# Side-chain changes in a nanobody designed against a DUF2218 domain-containing protein

Target, a DUF2218 domain-containing protein from Alphaproteobacteria (possibly one domain of it): MPASVARVAMEQPRRYLGQLCRHFAHRLPVTLAETSGSIAFPAGTCALAAEGDVLALRIEAADPAALPGLEDVVARHLLRFAFRDPPEVSWAREAG

Starting nanobody (VHH): EVQLVESGGGLVQAGGSLRLSCVASGINANLDLMAWYRQPPGNERDWVATISRTRIFYADSVKGRFTVSRDNAKNTLYLQMNSLEPEDTATYYCWDFDRLIWGQGTLVTVSS

A model of the two together, with the target as the first chain:
């Protein structure tokens, strides 16, 4: 499965994981636990995990051409929520 | 509250062309990160194309045949579909990533 990953160093990754999941839960299927979550977008899924001071993000899509749009939507919302101390978000593609 | 309405669907012969429109209406109905999807009969919605302010991405199955464009003055997203094949038969939807809303869809039927 084509995938894109980002490991985002930030304070309070559990808080932002929850905020992202709750935001998208208004319209999309979402699972949310204490330190993990998932968001089912129309073209793929985003898995989230809070690991210490890192928010780990993994986007999977059957069509690799869909990954950039999903990367953009996840990063934009994270940066919007973390506007006071915006983290650096860098995506790395995994070979399909 | 913003609403998306697709139009331009219909019946077309294989090899033909259609141009779909997605009009956003409402207060602050400007478009930013948008996509086209399609749902073939009896199947899940498939991604077709994504357009941002600076980049456009296409599914491999439509590259070279479909072109996305927008008219920001009219808050309208377009999908130009050329060299249509029967496999392109689907209901076509526009999707707004920021507002998390779908349009109502427009049916495209491509006959052989």

The site on the target comprised the helical residues H23, F24 and R27, a helical stretch from A65 to R80, and the loop residues L28, P42, A43, D63 and R93. Residues are numbered sequentially along each chain, without an antibody numbering scheme. All structures and binding effects reported here were predicted by computation, and none was measured.

Each step made one change to the current lead, the best design up to that point, and was compared with it. The first lead was the starting nanobody, which could not be placed reliably on the target.

Step 1. With the binder carrying L33N in CDR1, the complex was predicted to be about as stable as before. Neither the leucine nor the polar asparagine version had a dependable binding mode, so the comparison said little about this position. The change was not kept.

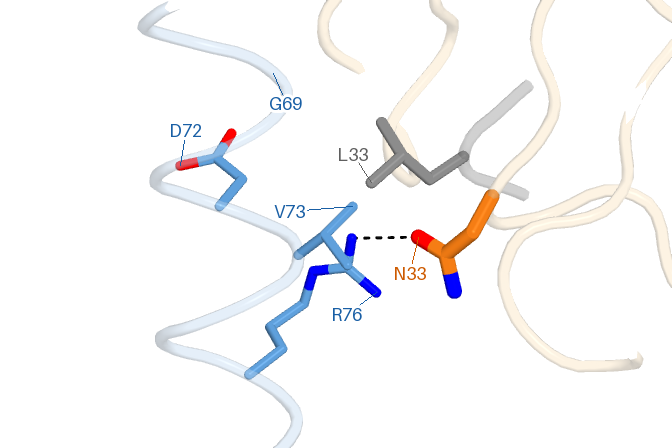
L33N near target G69, D72, V73 and R76, with the old side chain in gray, the new one in orange and target residues in blue. Only one of the repeated predictions is pictured each time, with dashes for its possible hydrogen bonds; only those that persist from model to model count as bonds in the text.

Step 2. With F97L installed in CDR3, the nanobody was predicted to be an inferior binder. The change replaced an aromatic ring with a smaller, still hydrophobic side chain. Neither version docked convincingly, leaving no contacts to explain the decline, and F97 stayed.

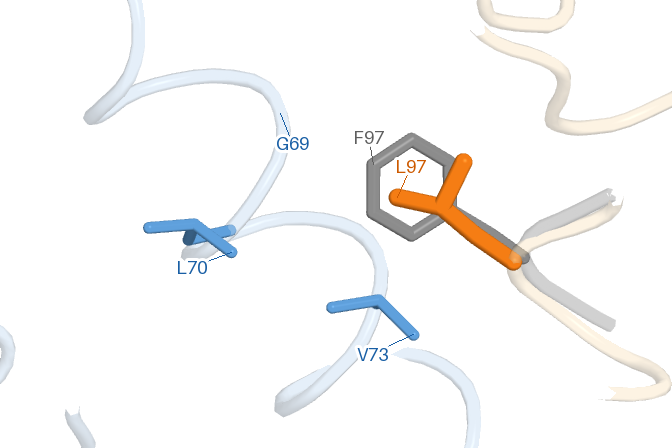
F97L with target G69, L70 and V73.

Step 3. For the F57N variant in CDR2, binding was expected to increase greatly relative to the current lead. The nanobody now adopted a defined position, with N57 resting against target P68. A small, neutral amide may fit beside this helix more easily than a phenyl ring, although the earlier design offered no contacts for comparison. This variant became the current lead.

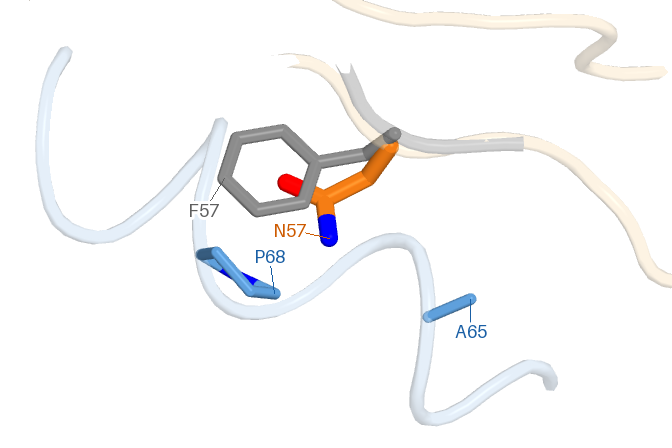
F57N with target A65 and P68.

Step 4. When L33N was made again, now alongside N57, the modelled complex was far less stable. Binder L33 had packed against target D72 and V73, and with asparagine the docking became uncertain. The leucine probably supplied a nonpolar surface against V73 that an amide could not. A change that looked harmless in step 1 thus proved costly once there was an interface to lose, and it was discarded.

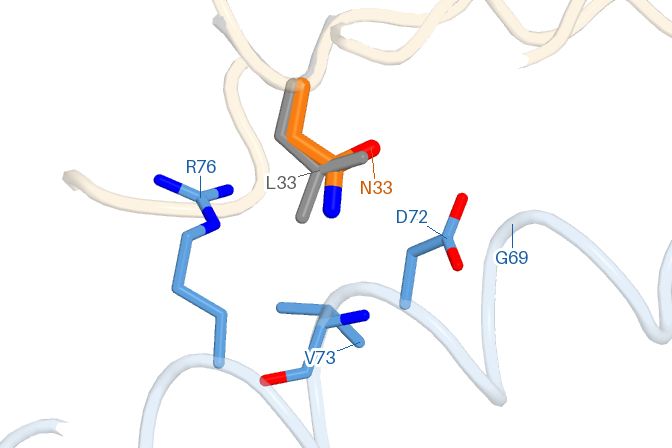
L33N with target G69, D72, V73 and R76.

Step 5. N57D gave what was predicted to be a weaker binder. The aspartate still lay against target P68, but binder D32 no longer packed on target R76, and binder S52 lost its hydrogen bond and packing with target D72. Since the two side chains are similar in shape, the likely cause was the negative charge, introduced near a helix bearing E71 and D72. N57 was retained.

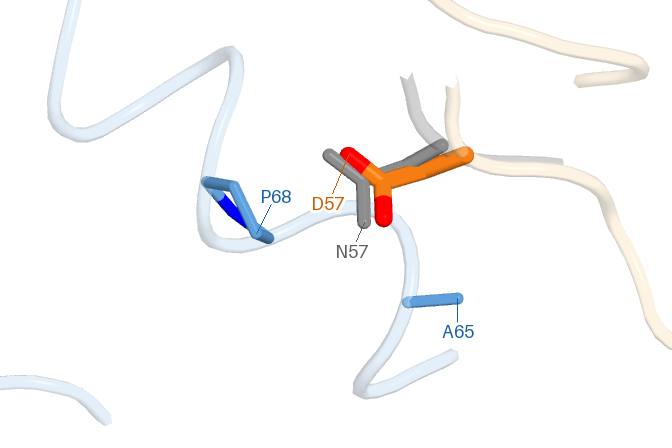
N57D with target A65 and P68.

Step 6. With R55K in CDR2, binding was expected to fall far below that of the current lead. Binder R55 had formed salt bridges with target E71 and D72, packed on P68 and hydrogen-bonded to its backbone, despite lying near the positive target R93. Lysine preserved the charge, yet the nanobody lost its defined position. This suggested that arginine's longer reach and broad guanidinium group were needed to engage these partners together, and R55 stayed.

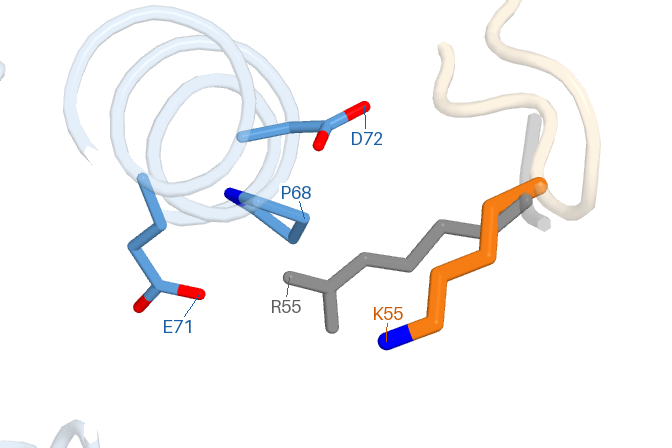
R55K with target P68, E71 and D72.

Step 7. Once the binder acquired F97S, the complex was predicted to be more stable. F97 had packed against target L70 and V73, whereas serine only grazed V73 and H77. Packing of binder D32 on target R76 and of binder S52 on target D72 also disappeared, so the contacts did not explain the gain. A very small residue may have relieved crowding in a way that leucine did not, though step 2 involved a design with no settled position. The variant became the current lead.

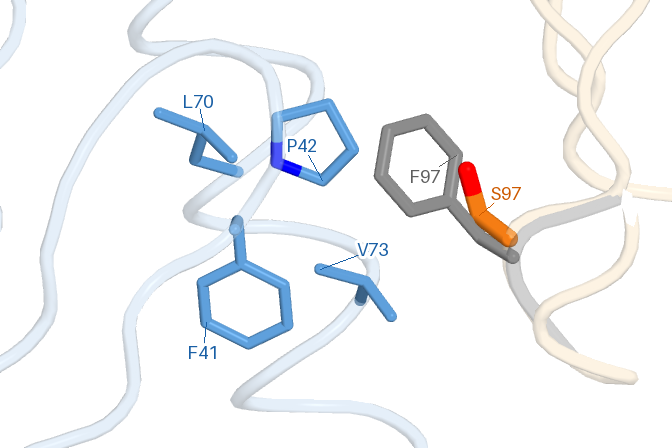
F97S with target F41, P42, L70 and V73.

Step 8. With N30S installed in CDR1, the nanobody was predicted to be an equivalent binder. Neither residue made persistent contact with the target, consistent with a position outside the interface. The current lead was unchanged.

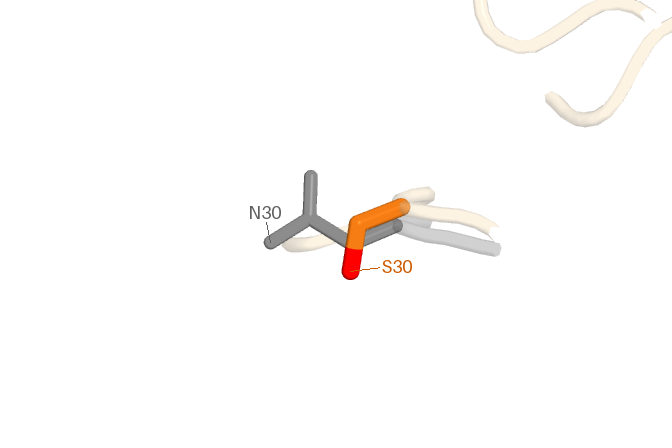
N30S, with no target residue near enough to be drawn.

Step 9. For L33F, binding was expected to decrease relative to the current lead. The ring packed against target R76 in place of the leucine's contacts with D72 and V73, and binder D32 lost its salt bridge to R76. The larger side chain apparently fitted the leucine's space poorly and disturbed the neighboring charge pair. It was not adopted.

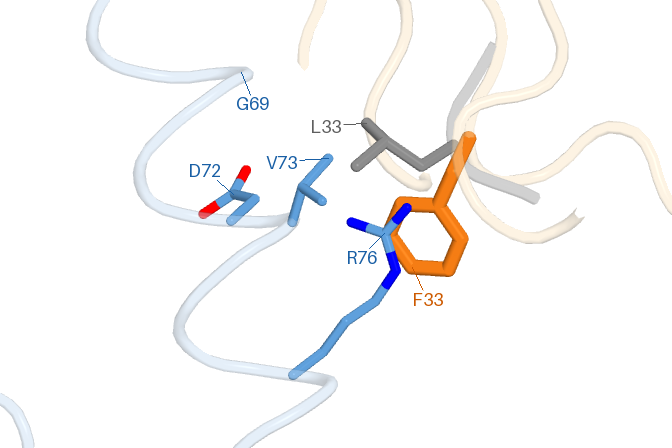
L33F with target G69, D72, V73 and R76.

Step 10. With the binder carrying L33P, the modelled complex was much less stable. Proline touched target V73 and R76 but not D72. Binder T50 gained packing on target G69, and binder D98 exchanged its packing on target R76 for a hydrogen bond to H77. These shifts did not readily account for so large a loss, which may have reflected proline's shorter reach and its constraint on the backbone. L33 was kept.

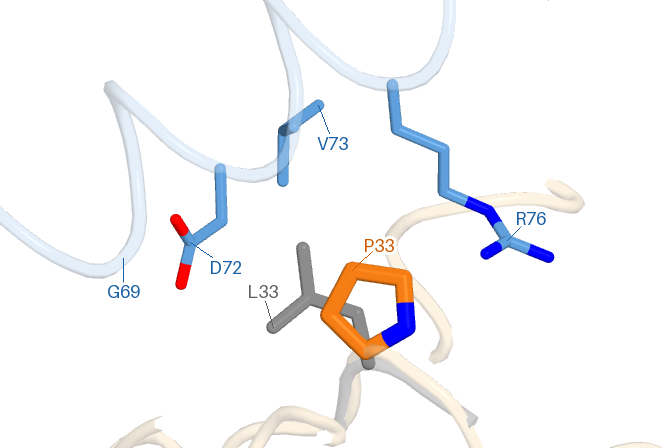
L33P with target G69, D72, V73 and R76.

Step 11. L100E in CDR3 produced a far poorer binder in the predictions. Binder L100 had lain against target F24 and R27, and the glutamate variant could not be placed with confidence. Although glutamate could in principle pair with R27, the position appeared to depend on nonpolar packing, for which a carboxylate is poorly suited. The change was dropped.

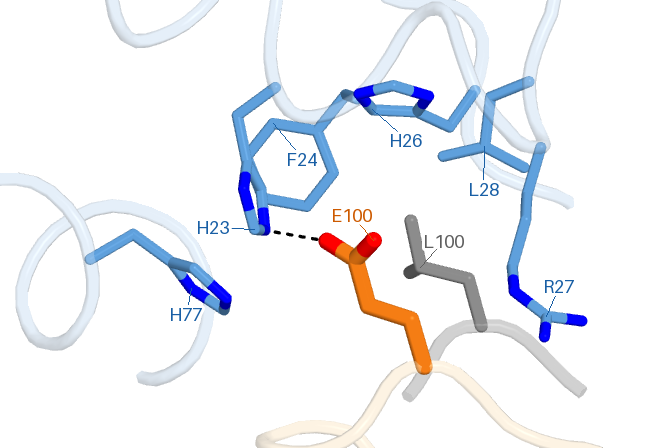
L100E with target H23, F24, H26, R27, L28 and H77.

Step 12. For the L100F variant, binding was expected to decrease sharply from that of the current lead. The leucine's packing on target F24 and R27 again gave way to an uncertain binding mode. Taken with step 11, this implied that hydrophobicity alone was insufficient and that leucine's size and branched shape also mattered. L100 remained.

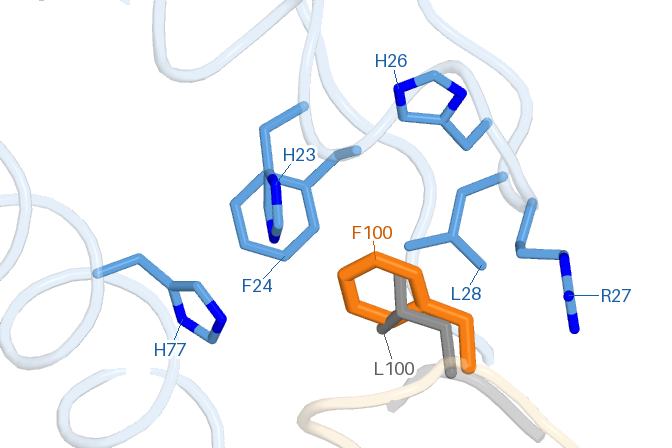
L100F with target H23, F24, H26, R27, L28 and H77.

Step 13. When the binder acquired L33R, the complex was predicted to be far less stable. No reliable arrangement replaced the leucine's packing on target D72 and V73. Arginine might have paired with D72, but it also brought a long, charged side chain near V73 and the positive R76. Like the other replacements here, it probably lacked leucine's compact nonpolar fit, and it was not carried forward.

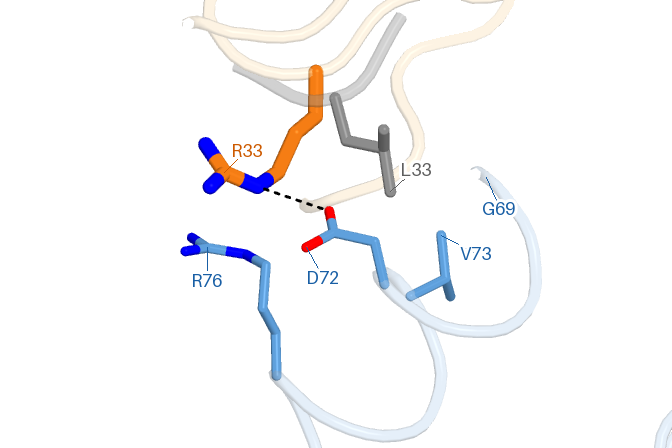
L33R with target G69, D72, V73 and R76.

Step 14. With A29S installed in CDR1, the nanobody was modelled as binding about equally well. Like its neighbor at position 30, this residue had no lasting target contact in either form, so the added hydroxyl had no evident partner there. A29 was left in place.

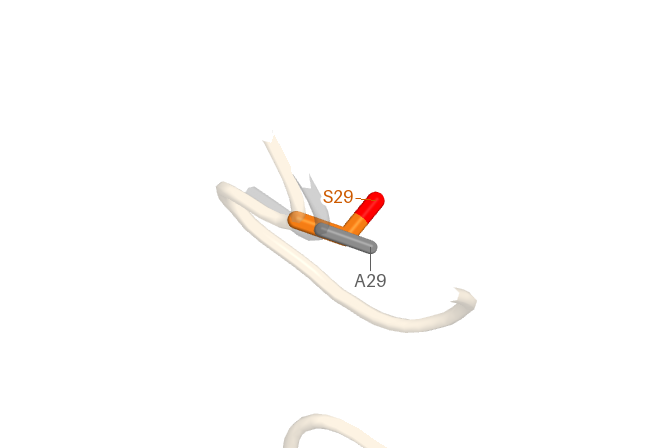
A29S, with no target residue near enough to be drawn.

Step 15. For S52N in CDR2, binding was expected to stay level with the current lead. Serine had only brushed target D72 in that design, while asparagine formed a hydrogen bond to it. The bond brought no clear benefit, perhaps because it merely replaced interactions with water. S52 was kept.

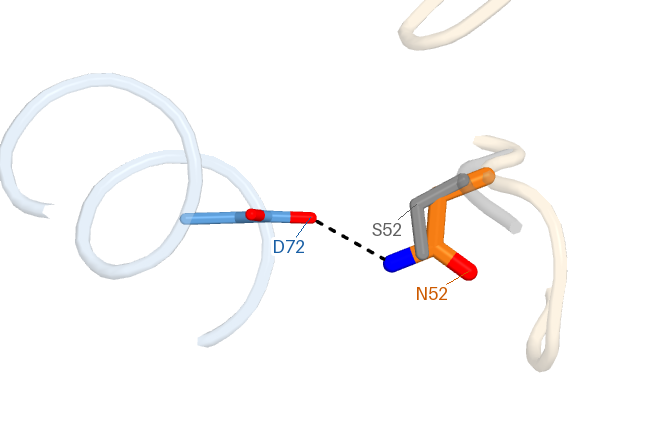
S52N with target D72.

Step 16. With the binder carrying W95Q in CDR3, the computed complex was less stable. The tryptophan had packed on target L28 and P42, whereas glutamine scarcely reached P42, and binder Y37 lost its hydrogen bond to the backbone of target A43. New packing of binder D32, T50 and S52 on target R76, G69 and D72, respectively, did not compensate. The broad indole ring probably secured this loop side of the site, and W95 stayed.

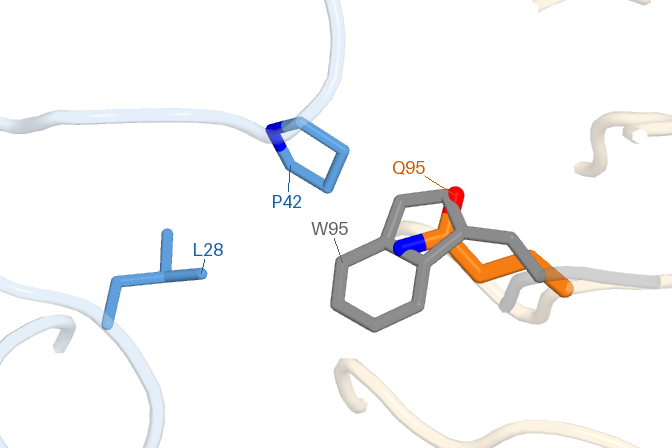
W95Q with target L28 and P42.

Step 17. With D98N installed in CDR3, the nanobody was predicted to be a much inferior binder. Binder D98 had packed on target R76 and formed salt bridges with R76 and R80, and the asparagine variant had no dependable placement. Because the change removed the charge while nearly preserving the shape, the salt bridges were probably what mattered. D98 was retained.

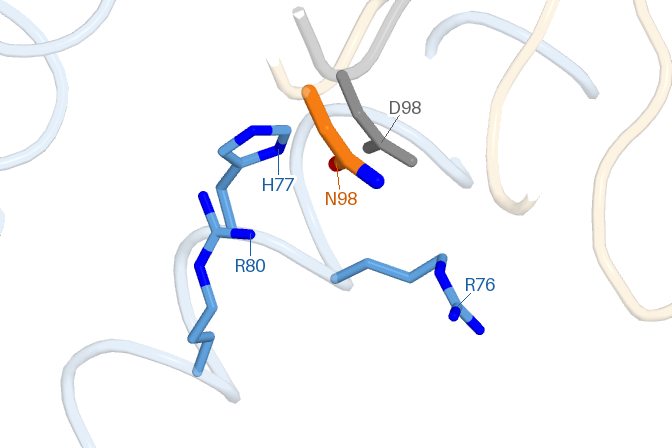
D98N with target R76, H77 and R80.

Step 18. For the R53I variant in CDR2, binding was expected to increase relative to the current lead. Binder R53 had held a positive charge close to target R76, which the neutral isoleucine touched only lightly. Binder D32 regained packing on R76 and binder S52 on target D72, while binder D98 traded packing on R76 for a hydrogen bond to target H77. Relief of charge repulsion seemed a likelier cause than any packing by isoleucine itself. The change was kept.

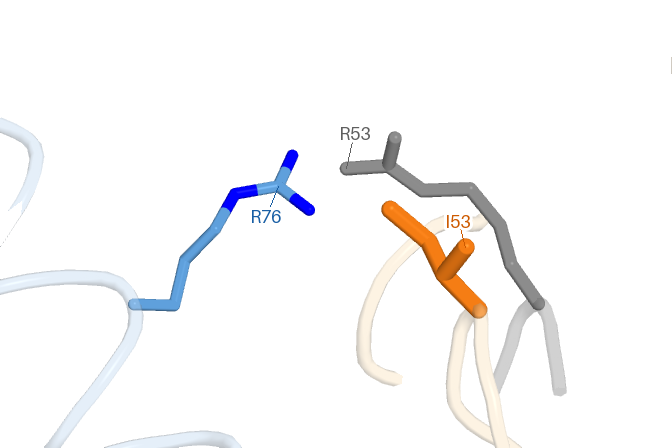
R53I with target R76.

The best design overall combined F57N, F97S and R53I. It had a confidently modelled interface and was predicted to bind far better than the starting nanobody.

Final sequence: EVQLVESGGGLVQAGGSLRLSCVASGINANLDLMAWYRQPPGNERDWVATISITRINYADSVKGRFTVSRDNAKNTLYLQMNSLEPEDTATYYCWDSDRLIWGQGTLVTVSS

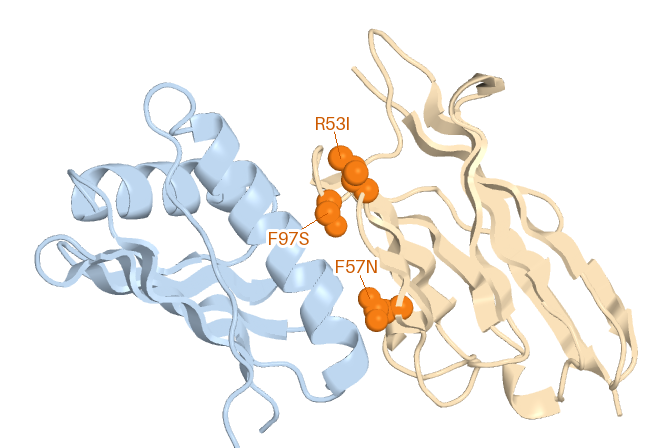
The whole final complex, with the target in pale blue, the binder in pale orange and side chains that differ from the start as orange spheres.

Overall, the predictions favored a binder that complemented the charges along the target's A65 to R80 helix. This meant arginine at binder position 55 for target E71 and D72, and aspartate at 98 for target R76 and R80, with binder D32 also pairing with R76. They favored well-fitted nonpolar side chains as well: leucine at 33 against target V73, leucine at 100 against F24 and R27, and tryptophan at 95 against L28 and P42. The binder's framework residues Y37, W47 and W102 extended the interface over target P42, A43 and D63 to A66, but were never varied.

Among the other residues tried, the predictions preferred a neutral amide at binder position 57, a small serine at 97 and an uncharged side chain at 53, while the changes at 29, 30 and 52 made little difference. They argued against a positive charge at 53 beside target R76, a ring or an acid at 57, polar or bulkier replacements for the two leucines, and proline at 33. Even the seemingly conservative R55K and D98N were strongly disfavored, suggesting that this target calls for both the matching charge and the matching side-chain geometry.